# Designing a minibinder against a FlgD/Vpr Ig-like domain

The starting design was a helical minibinder of 63 residues, and it could not be placed on its target with any confidence. That target was a FlgD/Vpr Ig-like domain-containing protein from a Calditrichaceae bacterium, or possibly one domain of it.

Target sequence: MTVDGIRIGTSWGDAPLPVELSSFTAAAGNGVVTLRWVTQSEVNNERFDVLRAQERNGVYQVIGSRPGQGNSNAPTPYSFTDNLVANGSTYWYKIADVDVNGVRTEHGPVSATPQAAGTEIITLNSDAPANFKIYPAYPNPFNPSTNLKFDIPAGSQGLQDVKVEIYNTIGQKIRTLFEGIAEPATHSLAWDGADDNGQIVPGGVYFAVLTTGHFRESVKLTLVK

Starting design: DEDEEELRKFVYNGAKAIIKAYAKGGLDSARRAFKEVVSKRKLNAEYASMLTQLVLKLEEAEQ

The two are predicted to dock like this:
Amino acid sequence: MTVDGIRIGTSWGDAPLPVELSSFTAAAGNGVVTLRWVTQSEVNNERFDVLRAQERNGVYQVIGSRPGQGNSNAPTPYSFTDNLVANGSTYWYKIADVDVNGVRTEHGPVSATPQAAGTEIITLNSDAPANFKIYPAYPNPFNPSTNLKFDIPAGSQGLQDVKVEIYNTIGQKIRTLFEGIAEPATHSLAWDGADDNGQIVPGGVYFAVLTTGHFRESVKLTLVK
Amino acid sequence: DEDEEELRKFVYNGAKAIIKAYAKGGLDSARRAFKEVVSKRKLNAEYASMLTQLVLKLEEAEQ
């Protein structure tokens, strides 16, 4: 509604968001998906609903909720565990903040493919990247752990076989961090400096190697003690 | 058709198995039965959601 030509330019484009979300990620484990999100602020936020679909653009259904803070100016971490998943299937998640008046705002989606791998694989961004990439590890140098970020683009069937391994400077494999399937997304894996036997390796230089049927690249890691 | 009727029967039997497991061993048994059903046959989104909602209702009833 316009009153003397003023109203429209400020009505909704300038309204603050009820929730300021700084992250929303999914960690895929064995028969389980753990969602984590962090808000920087919340305004009249009653709750978050957690929604799930089996396709990115499919039907999302509420599978649970978490109470909000109402009003908050401080970062608040949240988590939700979904145990009703089958290994090898990709699931898509959204969260919806719901204010005290029932107004909803959705965030996501983020994907996860649970599997019986030893290391949890985290989905950071479910927009399919254009190319394979492995990013510099962060932190690096590191003590005691680092994160390995990498991009998996869409394959002919959507999922791709992916292996992430750690090698020492003479080419010996130290650890298989992940060997399984991954959906198109930007993913992360953590390395705690342990070899395949769980023993912490000496400080020094190592290489993380991302291998698929179409891509093989490495990044240098420096473990400090 | 015949394939859809077979799928409906599978889902119905899956739901019965989940309820039976719940009666014998609670939510943990129901969750295991759910995972077994959905791993045996790929379900469309509607049927997978129906079985998911069944287990969620059992979880809600215990809260």

All structures and binding effects described here were computed, and none was measured. Each candidate was made from the best design so far, called the reference, and compared with it. Substitutions always refer to the binder.

1. F34V+Q53E shrank an aromatic side chain in helix 2 and added a negative charge to helix 3. Neither original residue had a reliable partner on the target. The pair underperformed the starting design in silico. Placement remained uncertain, and the effects of the two substitutions could not be separated.

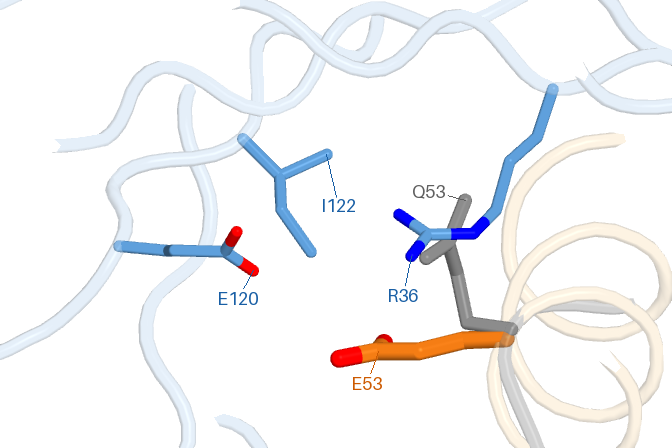
Q53E with the old binder laid onto the new pose, showing the old side chain in gray, the new one in orange and target Arg36, Glu120 and Ile122 in blue. Here and below, any dashes link polar atoms that lie close in one sampled model; the discussion ignores those that don't recur across predictions.

2. V55W replaced a compact valine in helix 3 with the bulkiest side chain available. This was predicted to weaken binding. Tryptophan may have been hard to accommodate, but there was no trustworthy pose in which to look for crowding.

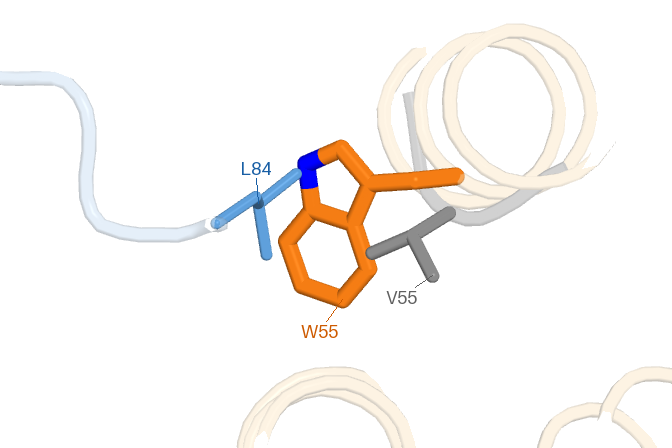
V55W, shown with target Leu84.

3. Q53L+E59N made one helix 3 position hydrophobic and removed the negative charge from another. The candidate underperformed in silico. It found no definite seat on the target, so contacts could not explain the loss.

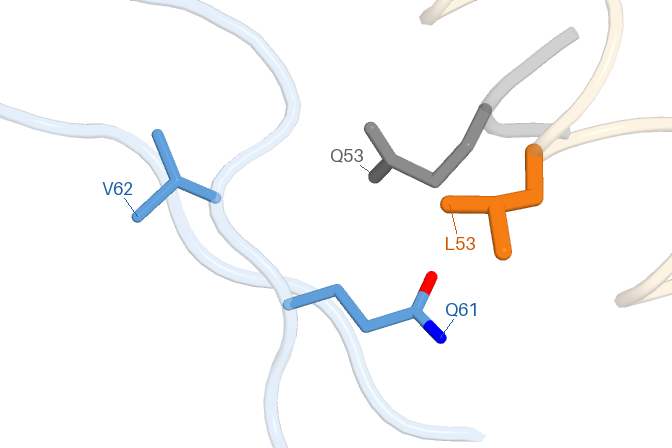
Q53L, shown with target Gln61 and Val62.

4. T52V exchanged a hydroxyl for a methyl group in helix 3, keeping nearly the same shape. Binding was predicted to weaken. Valine cannot form side-chain hydrogen bonds, which may have mattered, although the uncertain pose identified no lost partner.

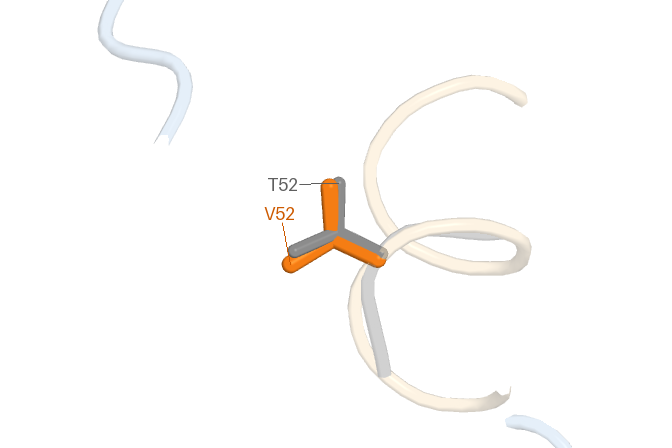
T52V with the old binder laid onto the new pose and no target residue near enough to draw.

5. L56F put an aromatic ring in place of a more flexible leucine in helix 3. It underperformed the reference in silico. Both residues are hydrophobic, so size or shape may have been responsible, but neither design had a dependable interface to inspect.

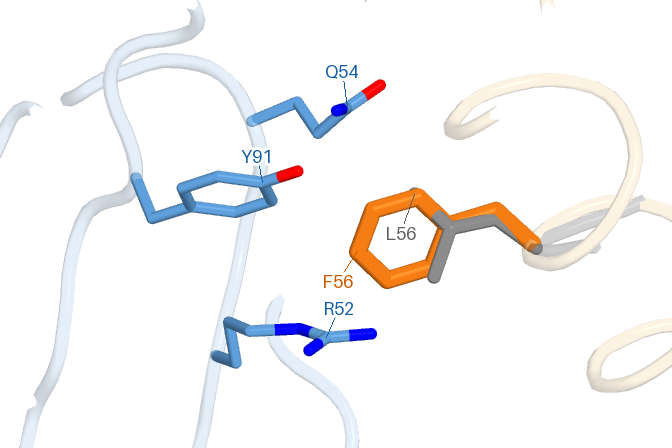
L56F with the old binder overlaid on the new pose, alongside target Arg52, Gln54 and Tyr91.

6. F34I traded the helix 2 phenylalanine for a smaller, branched hydrophobic residue. The substitution was predicted to weaken binding, and placement was still unresolved. Because it came alone, it suggested that hydrophobicity was not enough to replace this ring.

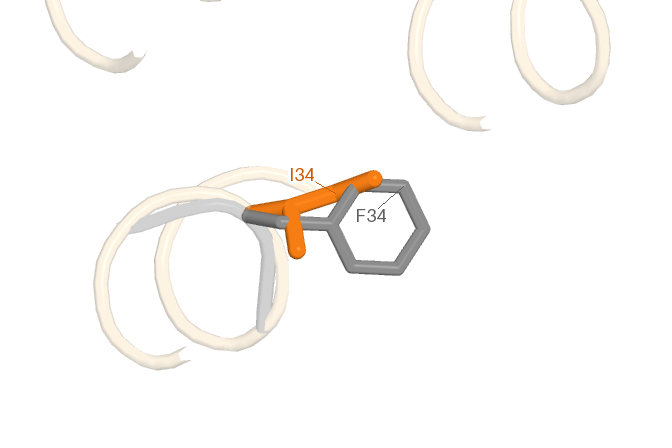
F34I with the old binder overlaid on the new pose and no target residue within drawing range.

7. F34V+S49D combined valine at position 34 with an acidic replacement for a small serine in helix 3. In silico, the combination underperformed, leaving the starting design as the reference. No reliable contacts emerged. Loss of the ring was a plausible cause, given F34I, but Asp49 could also have contributed.

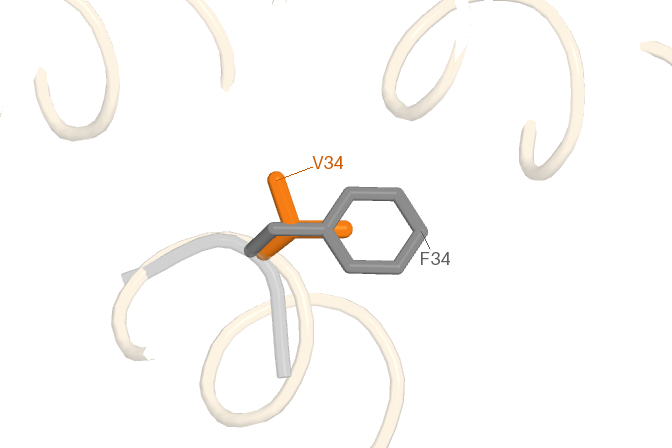
F34V with the old binder laid onto the new pose and no target residue close enough to show.

8. R31I replaced a long, positively charged side chain in helix 2, whose contacts were unknown, with a hydrophobic one. The candidate outperformed the starting design in silico and became the reference. The binder now had a credible pose, with its Ile31 resting against target Leu84. Covering this loop leucine with another nonpolar side chain probably gave helix 2 a foothold.

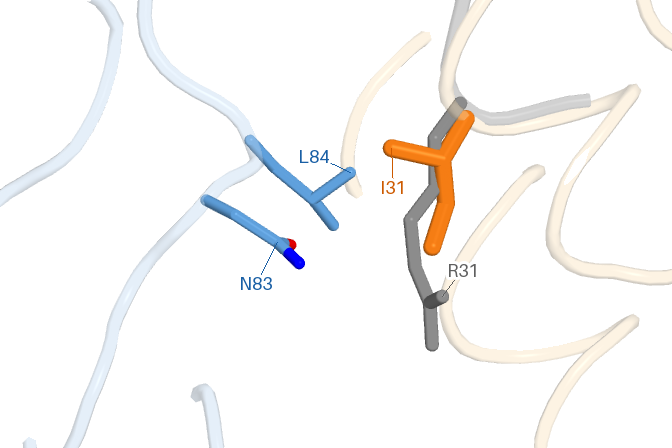
R31I, shown with target Asn83 and Leu84.

9. N44P+S49N altered the loop before helix 3 and the helix itself. Binder Asn44 had only grazed target Gln54, while binder Ser49 had hydrogen-bonded to target Gln61. The pair was predicted to strengthen binding, and both substitutions were carried forward. Pro44 made no lasting target contact, Asn49 lay against target Gln61, and binder Gln53 gained a hydrogen bond to the backbone of target Val62. Proline may have stiffened the loop, or asparagine may have seated the helix better on the target strand; neither was tested alone.

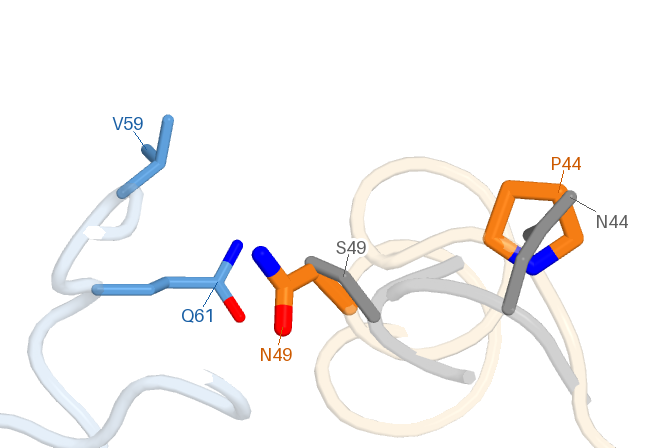
N44P+S49N, shown with target Val59 and Gln61.

10. A48F put a large ring on helix 3, where alanine had scarcely reached target Gln54. This candidate outperformed the reference by a wide margin in silico and replaced it. Phe48 nestled against target Arg52, Gln54 and Tyr91. An arginine's flat charged group, a glutamine's amide and a tyrosine's ring all offer surfaces for aromatic packing, so phenylalanine likely filled space that alanine had left open. Elsewhere, binder Lys42 gained a salt bridge to target Glu55, the backbone of binder Leu43 hydrogen-bonded to target Gln54, and binder Ala45 met target Val59. In exchange, binder Val38 left target Ala86, and binder Gln53 lost a hydrogen bond to target Gln61.

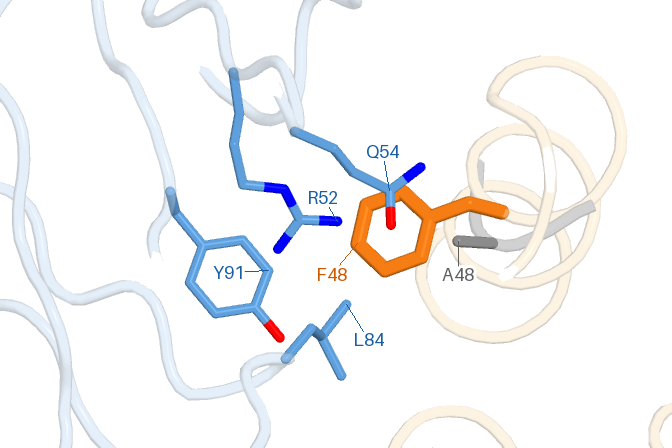
A48F, shown with target Arg52, Gln54, Leu84 and Tyr91.

11. Q53N shortened a helix 3 glutamine that had leaned on target Gln61 and hydrogen-bonded to the backbone of target Val62. Predicted binding was essentially unchanged, and the reference stayed. Asn53 formed a hydrogen bond to target Gln61 instead, which may have compensated for the contacts it gave up.

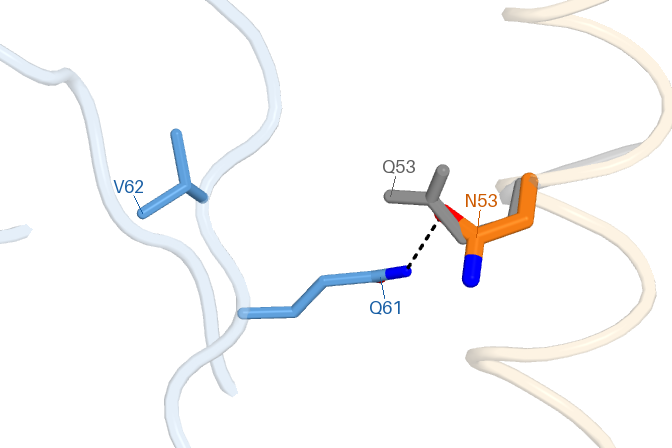
Q53N, shown with target Gln61 and Val62.

12. F34G removed the helix 2 side chain whose ring had pressed against target Leu84. It was predicted to weaken binding greatly and was dropped. Gly34 hardly reached that leucine, and binder Ile31 and Leu56 lost their packing against it too. Binder Lys35, Val38 and Thr52 picked up contacts with target Asn83, Leu84 and Ile63, respectively, evidently without making up the difference. The ring probably held a hydrophobic cluster together, and glycine may also have loosened the helix.

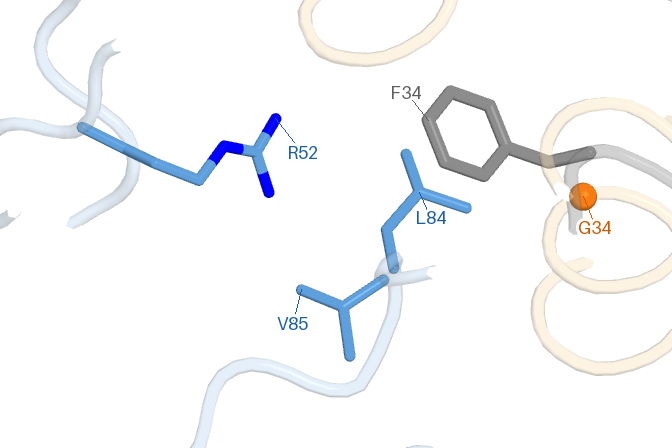
F34G, shown with target Arg52, Leu84 and Val85.

13. K42Y replaced the loop lysine that had formed a salt bridge with target Glu55. The candidate roughly matched the reference in silico and was not kept. Tyr42 hydrogen-bonded to the same glutamate and lay against target Gln54. A neutral hydrogen bond with added packing apparently stood in for the charge pair.

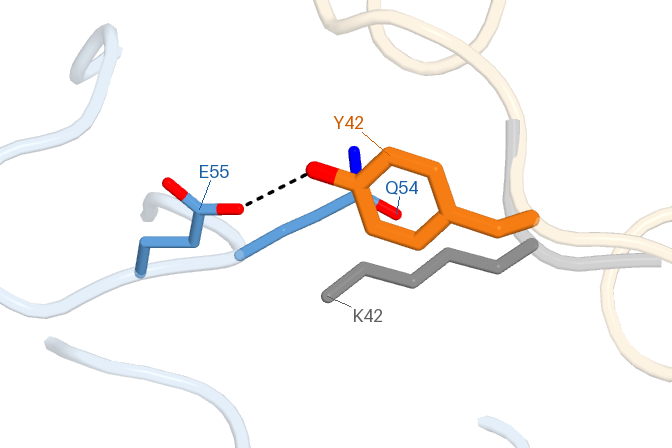
K42Y, shown with target Gln54 and Glu55.

14. Q53K introduced a positive charge where glutamine had contacted target Gln61 and the backbone of target Val62. It made little difference to predicted binding, so the reference held. Lys53 only brushed target Gln61, and the backbone hydrogen bond was gone. That bond therefore seemed to contribute little, perhaps because water could satisfy the same groups.

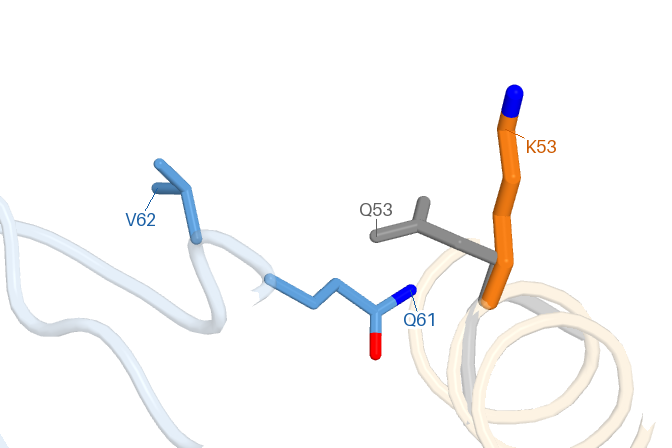
Q53K, shown with target Gln61 and Val62.

15. F34Y+Q53M added a hydroxyl to the ring covering target Leu84 and replaced the glutamine beside target Gln61 and Val62 with a nonpolar chain. The pair performed about as well as the reference in silico and was not adopted. Tyr34 retained contact with target Leu84 and added a hydrogen bond to target Arg52, while Met53 made only glancing contact with target Gln61. Binder Lys35 gained packing against target Val85, and binder Ile31 lost it against target Asn83. Keeping the ring likely preserved the cluster, although opposing effects of the two substitutions could not be excluded.

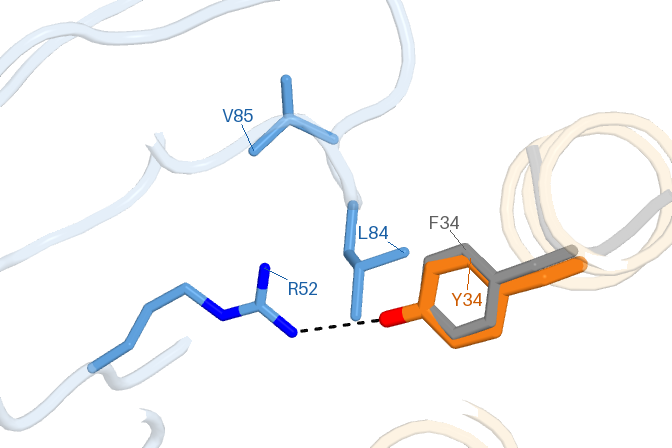
F34Y, shown with target Arg52, Leu84 and Val85.

The best design overall was candidate 10, carrying R31I+N44P+A48F+S49N. It far outperformed the starting design in silico and had a confidently predicted interface.

Final design: DEDEEELRKFVYNGAKAIIKAYAKGGLDSAIRAFKEVVSKRKLPAEYFNMLTQLVLKLEEAEQ

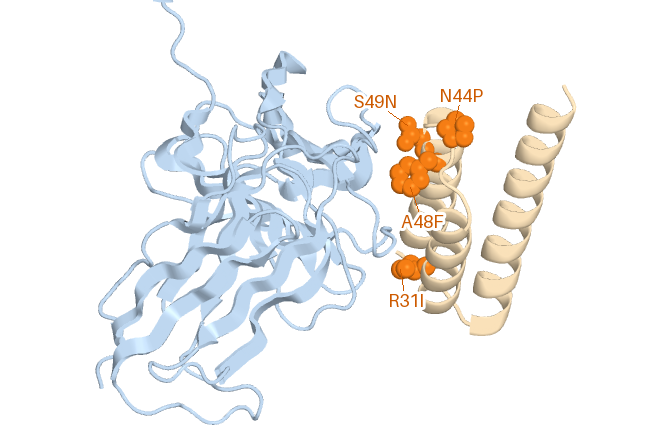
The final complex, with the target in pale blue, the binder in pale orange and side chains that differ from the start as orange spheres.

For this target, the predictions favored a binder that covered two patches. The loop residue Leu84 on the target called for hydrophobic side chains, supplied by binder Ile31, Phe34, Val55 and Leu56. Isoleucine was preferred to arginine at position 31, and position 34 appeared to need an aromatic ring. The patch formed by target Arg52, Gln54 and Tyr91 strongly favored phenylalanine over alanine at binder position 48.

Polar contacts completed the modelled interface. Binder Lys35 hydrogen-bonded to the backbone of target Gly31 and Asn83, binder Thr52 to target Arg52, and the backbones of binder Leu43 and Asn49 to target Gln54 and Gln61, respectively. Binder Pro44 and Asn49 were favored as a pair. Position 42 accepted lysine or tyrosine as a partner for target Glu55, and position 53 tolerated several side chains.

Above all, the predictions argued against stripping the ring from binder position 34. They also disfavored larger aromatics at positions 55 and 56 and loss of the hydroxyl at position 52, though those substitutions were tried only before the binder had a reliable pose.